Biochemist: The target is CoA pyrophosphatase from Gammaproteobacteria: MSVLQRVRERVGGSVVPALEEADAAVLLALTAQPAPELILTLRAAHMSTHPGEVAFPGGRRDREDRDLIHTALRESHEEIALDPACVEVVGALRGRTSRFGVRVCPVVAVVPADLQLEPNRAELDEVYRIPLAHFLLRENLRIDRVLHQGREMDVPWYPWGERQVWGLTAVMLLDLLEAAFDFHVELRR

The starting minibinder is: MEILYMQEFSKDDPEAQEFYKELKERGGKNFFKVAKEVFSKILKEKGLELARLYPFDGNIVVLYRKI

In silico complex, binder last:
Amino acid sequence: MSVLQRVRERVGGSVVPALEEADAAVLLALTAQPAPELILTLRAAHMSTHPGEVAFPGGRRDREDRDLIHTALRESHEEIALDPACVEVVGALRGRTSRFGVRVCPVVAVVPADLQLEPNRAELDEVYRIPLAHFLLRENLRIDRVLHQGREMDVPWYPWGERQVWGLTAVMLLDLLEAAFDFHVELRR
Amino acid sequence: MEILYMQEFSKDDPEAQEFYKELKERGGKNFFKVAKEVFSKILKEKGLELARLYPFDGNIVVLYRKI
């Protein structure tokens, strides 16, 4: 079974939540090739929101969005020139809530491997295509045990060059790996 | 397993403002490198060692070790 066939089978039965059940959507896009790549972005340093963060393409829902899939695709089109007509939507992962209470719908998709992705420099410094296999290697996953305000918690993260994929982005990434590949990680919370 | 400590610097705190000023002076380039340099110095002045650094909606979250 190919990597993408496994993603389609394991995620494809999932229910996309109703528009009112989330505040934002992100796109977990995998390139259509035998060794798929996951698309991530680096938020521009000059942004008033999320400067310097590594994140999936996406953003807050808009009055005009028909559903959260439309949110993810509209924001991805704006941010990285990803043509919505080229996107095969597979399904959604469980919703996750940011530290600030923003409910995020992670939409999983497949895109052509030969896409030319162009960062919108008003919003992004870079667009990355990272092999999914990088994240499937357990030795690449790091877990920091952190004491904060009297609580111990596990913070998962992935090094990638001089960057860290962490926080909500890493959590949603791990949700994809668990759903599609039985990649299980126990995190203290 | 090593336990790290967390400090969040608001984007309005003097420490984060120092970082953003330095970043601007470098043309907005090398965000993580500049952040690591600035916050490592700030923590070292307090006898602390920077372990990880995360940008977080304009704030800077650091994980650090105590000596």

Structural biologist: Every structure and binding outcome here is a prediction from a modelled interface, not a measurement.

Biochemist: What do E8W and Y54W, on binder strands 1 and 2, do?

Structural biologist: The modelled interaction gets much weaker. W8 trades a salt bridge with target R99 for packing against R99 and F100. W54 keeps the tyrosine's contacts with target Q164 and W166, adding V155, W157 and a hydrogen bond to Q164. Binder I3 and D57 each lose a contact, so the bulky rings may disturb the fit elsewhere.

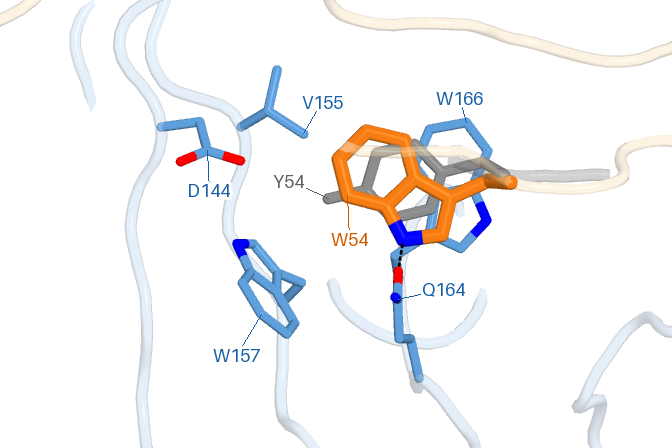
Y54W near target W157, Q164 and W166, with the old side chain gray, the new one orange and target residues blue. Only one of the repeated predictions is pictured each time, with dashes for its possible hydrogen bonds; the text goes by what most predictions agree on, which may be fewer bonds.

Biochemist: And M1I, L4S and M6I, at the N-terminus and strand 1, with F56Y on strand 2?

Structural biologist: That mutant ranks lower than the start. I1 still meets target R145. S4 keeps the backbone hydrogen bonds to target R145 and L147 but stops packing on D144, and I6 falls short of M153. Lost packing may outweigh the hydrogen bond Y56 adds to the target's R99 backbone.

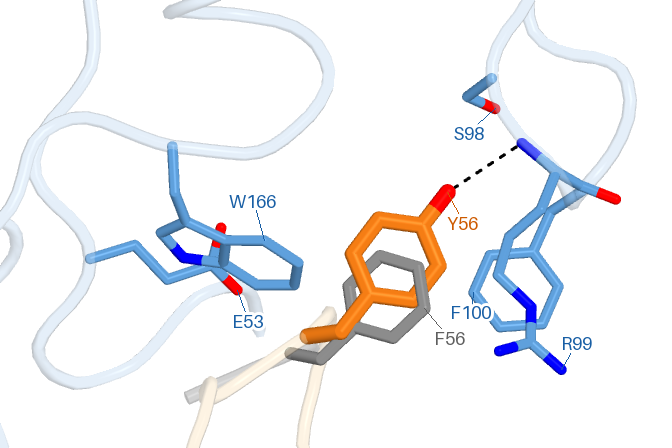
F56Y beside target R99, F100 and W166.

Biochemist: What about F32Y on helix 2 and L63F on strand 3?

Structural biologist: This is a better predicted binder and becomes the current lead. F63 keeps leucine's contacts with target D144 and V146 and extends to V155, plausibly covering more hydrophobic surface. Y32 leaves target R163 and only grazes E162 and Q164, while binder M6 loses V146 and M153. Neither substitution is tested alone.

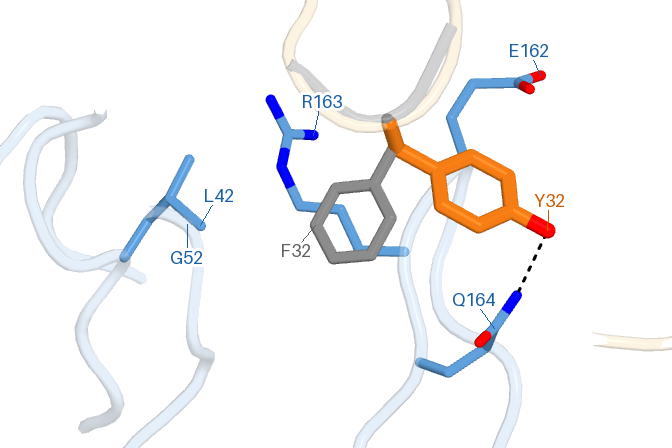
F32Y near target E162, R163 and Q164.

Biochemist: Building on that, how do F31L on helix 2 and N59R on strand 3 fare?

Structural biologist: They rank far below the current lead. F31 lies across target A45, P51 and G52, whereas leucine reaches only A45. Position 59 goes from no stable contact to brushing target F100. A broad ring probably suits the proline and glycine surface better.

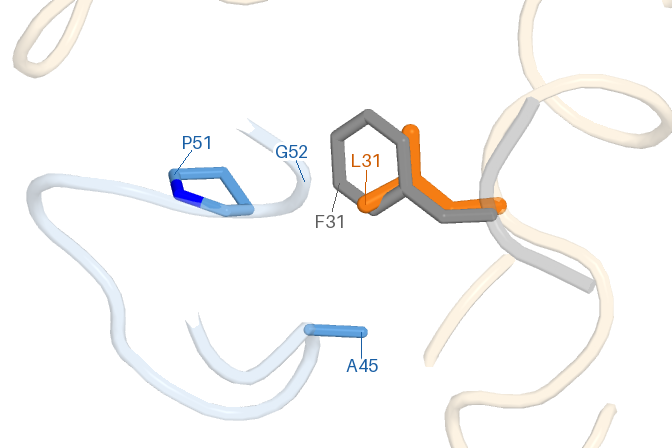
F31L beside target A45, P51 and G52.

Biochemist: Suppose helix 2 takes K36R and strand 2 takes F56S.

Structural biologist: The modelled interaction gets stronger, and both carry forward. Unlike the lysine, R36 engages the target, hydrogen bonding to the E162 backbone. S56 still touches target W166 but replaces ring packing on R99 with a hydrogen bond. Either polar contact could explain the gain.

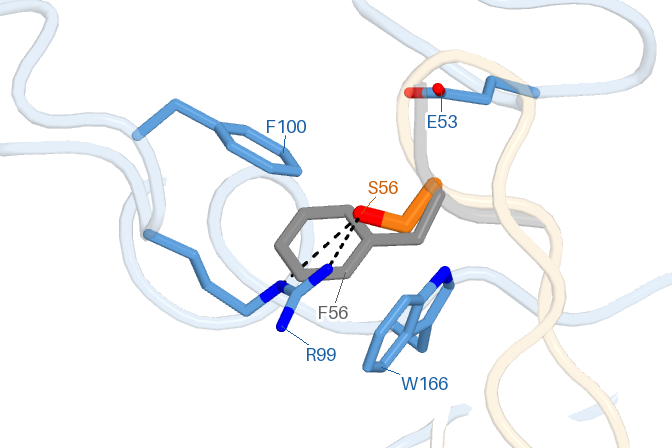
F56S beside target R99 and W166.

Biochemist: What happens with Y54F and, in the loop after strand 2, D57E?

Structural biologist: The ranking is essentially unchanged, so the current lead stays. F54 retains target Q164 and W166 and adds W157, suggesting the hydroxyl is dispensable. Like the aspartate, E57 rests on target H50 and F100 and hydrogen bonds to E53 through its own backbone.

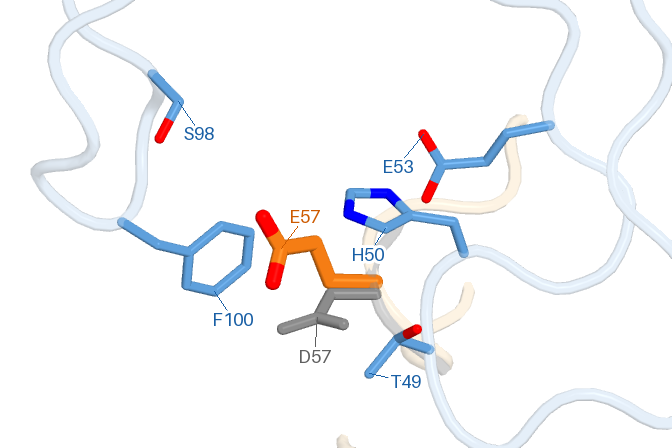
D57E near target H50, E53 and F100.

Biochemist: How about M6Y, E8V, Y32E and Y54H together?

Structural biologist: They come out about level by the score and are not kept. Y6 adds a hydrogen bond to target H148, and H54 one to Q164. V8 gives up the salt bridge to target R99. E32 loses the tyrosine's contacts, which in the current lead include target R163 and a hydrogen bond to the G52 backbone. Binder F31 and R36 lose contacts too, so gains and losses may cancel.

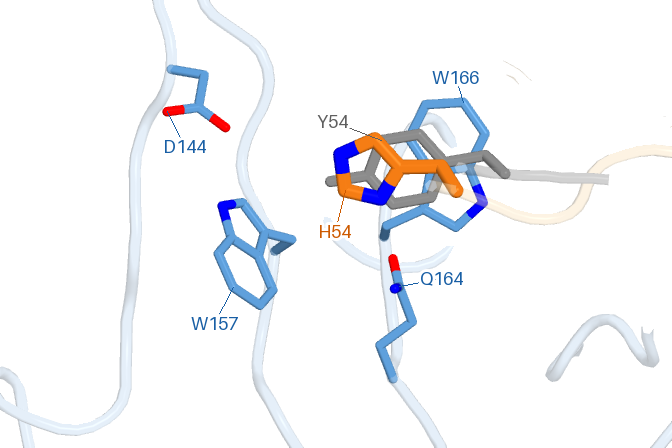
Y54H among target W157, Q164 and W166.

Biochemist: And L4K with E8N, both on strand 1?

Structural biologist: That is a much poorer predicted binder. K4 keeps leucine's contacts and adds a salt bridge to target D144, but N8 forfeits the one to R99, and binder R36 loses its hydrogen bond. The previous mutant absorbs both losses, so these contacts don't fully explain the drop.

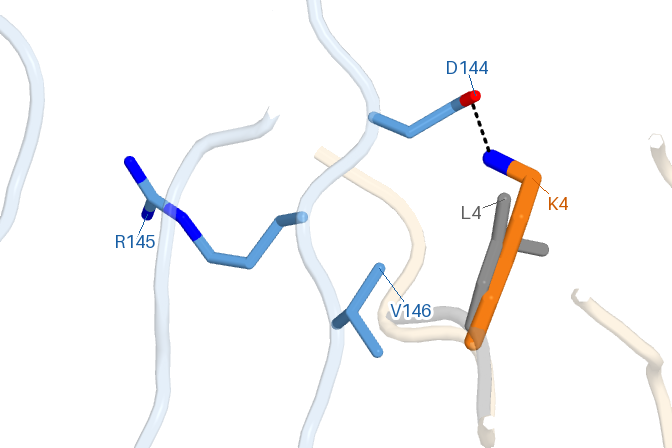
L4K beside target D144, R145 and V146.

Biochemist: What comes of L23R on helix 1, with R52K, Y54H and P55A on strand 2?

Structural biologist: The change is computed to be strongly unfavorable, and the binder shifts. R23 goes from skimming target A45 to hydrogen bonding with the H46 backbone. K52 keeps the salt bridge to target D144 but leaves W157. H54 moves from target Q164 toward H50, E53 and F100, and A55 from G52 and E53 to H50 and P51. The rigid proline may help hold the original arrangement, though nothing isolates it.

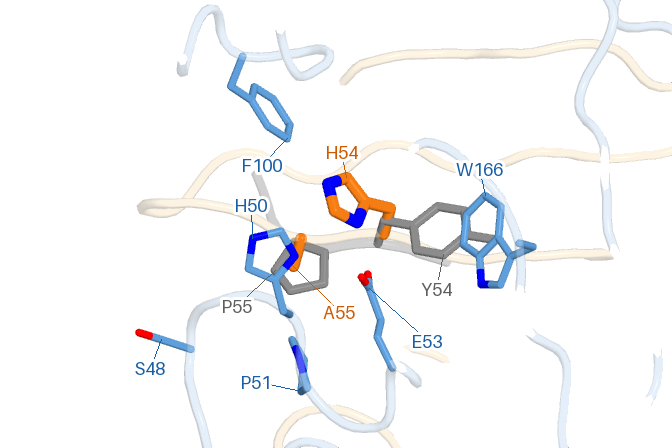
Y54H and P55A near target H50, P51, E53 and F100, with the old binder laid onto the new pose.

Biochemist: What about I3R in the N-terminal loop, paired with S56K?

Structural biologist: The modelled interaction weakens sharply. R3 gains a salt bridge to target E152 but abandons isoleucine's packing on R145 and L147. K56 replaces serine's hydrogen bond to target R99 with a positive charge beside that arginine, which probably repels it.

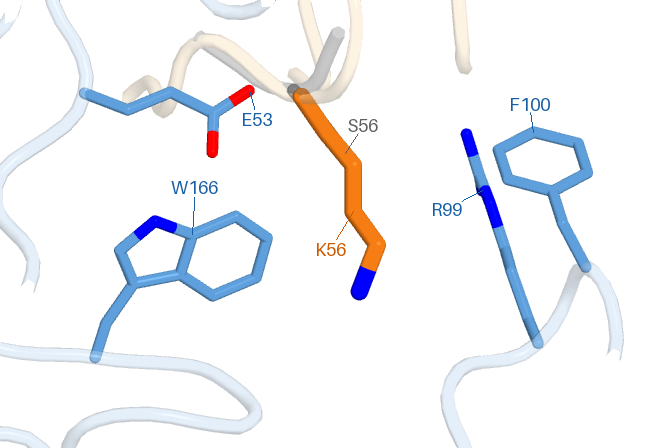
S56K beside target R99 and W166.

Biochemist: How does a mutant with I3V, Y5E, A35M and D57E compare?

Structural biologist: It is superior by the score and takes over as the current lead. V3 keeps target R145 and L147 and adds E152, while binder M6 regains V146. On strand 1, E5 has only a glancing contact with target L147, where tyrosine packs. M35 on helix 2, like alanine, makes no lasting target contact, and E57 repeats the aspartate's. The contacts offer no clear cause.

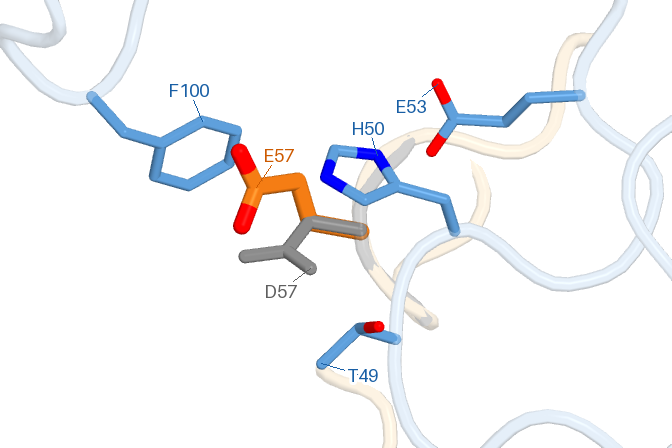
D57E near target H50, E53 and F100.

Biochemist: From there, what do R36H and R52I do?

Structural biologist: The mutant ranks far lower, and its placement is too uncertain to read contacts. In the current lead, R36 hydrogen bonds to the target's E162 backbone, while R52 pairs with D144 and lies against W157. Isoleucine cannot form that salt bridge, a plausible but unproven cause.

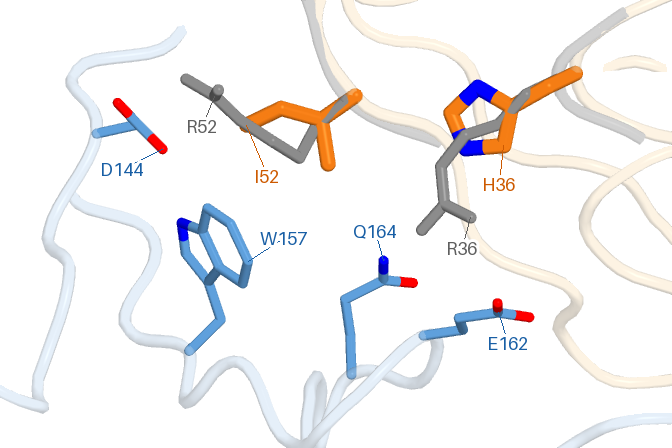
R52I and R36H with target D144, W157, E162 and Q164.

Biochemist: And V3P, L4F, E5D and F63G?

Structural biologist: That combination is far inferior by the score. P3 keeps target R145 but loses L147 and E152. F4 adds target V146, and D5, like the glutamate, hardly engages. Glycine at 63 removes all packing on target D144, V146 and V155 and may also loosen the binder's sheet.

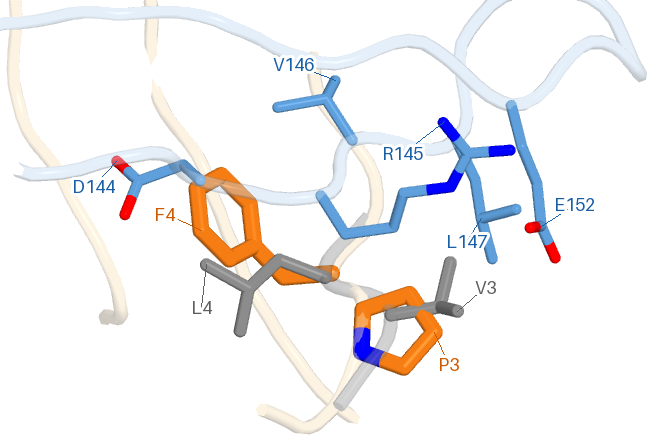
L4F and V3P along target D144, R145, V146, L147 and E152.

Biochemist: What about the helix 2 neighbors, F31Y and Y32Q?

Structural biologist: They make a poorer predicted binder. Y31 keeps phenylalanine's packing and adds a hydrogen bond to the target's P51 backbone. Q32 loses the hydrogen bond to target G52 and only brushes E162, R163 and Q164, while binder Y20 and R36 lose contacts. The new bond apparently cannot compensate.

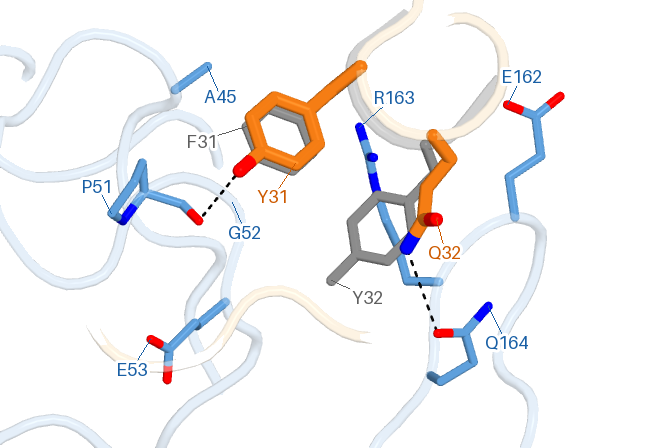
Y32Q and F31Y near target P51, G52, E162 and R163.

Biochemist: How do L4E, L23M, Y32F and Y54F fare?

Structural biologist: The modelled interaction gets much weaker. E4 keeps its backbone bonds but replaces leucine's packing on target D144 with a like charge, probably causing repulsion. F32 retains only target R163, and M23 loses a faint contact with A45. F54 again adds target W157 and, being tolerated earlier, is a less likely cause.

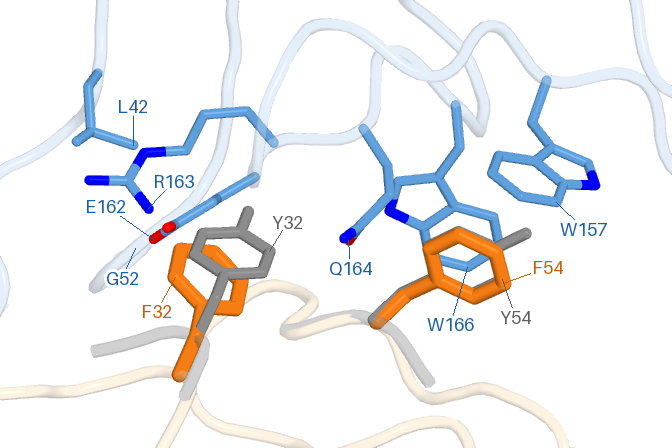
Y32F and Y54F near target G52, W157, R163, Q164 and W166.

Biochemist: Which design is best overall?

Structural biologist: The one carrying I3V, Y5E, F32Y, A35M, K36R, F56S, D57E and L63F. It ranks far above the start and has a confidently predicted interface: MEVLEMQEFSKDDPEAQEFYKELKERGGKNFYKVMREVFSKILKEKGLELARLYPSEGNIVVFYRKI

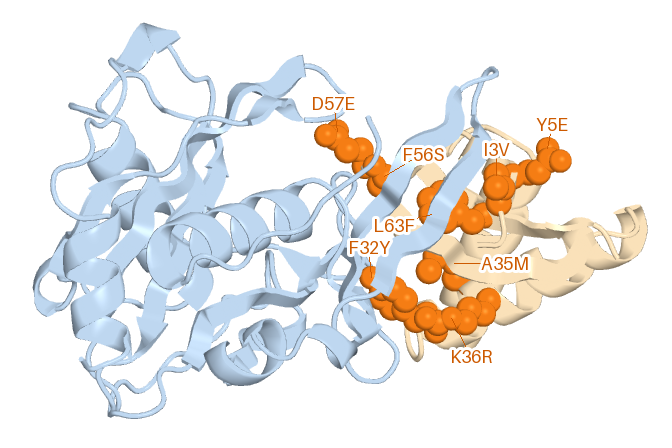
The final complex, with the target pale blue, the binder pale orange and side chains differing from the start as orange spheres.

Biochemist: So what does this target want from a binder?

Structural biologist: Substitutions always come in groups, so individual preferences are inferences. The predictions favor backbone pairing of binder L4 with target R145 and L147, supported by hydrophobic side chains at 3, 4 and 6. They favor phenylalanine at 63 over target V146 and V155, and arginine at 52 against D144 and W157.

On helix 2, they favor F31 across target P51 and G52, with Y32 and R36 hydrogen bonding to the target backbone, although one mutant holds level without those bonds. Binder E8 pairs with target R99, but valine is tolerated in that same mutant.

Around strand 2, they favor a single aromatic ring at 54 against target Q164 and W166, proline at 55, a small polar serine at 56 and either acidic residue at 57. They argue against like charges beside target D144 or R99, stripping the side chain from 63, and trading established packing for an extra salt bridge.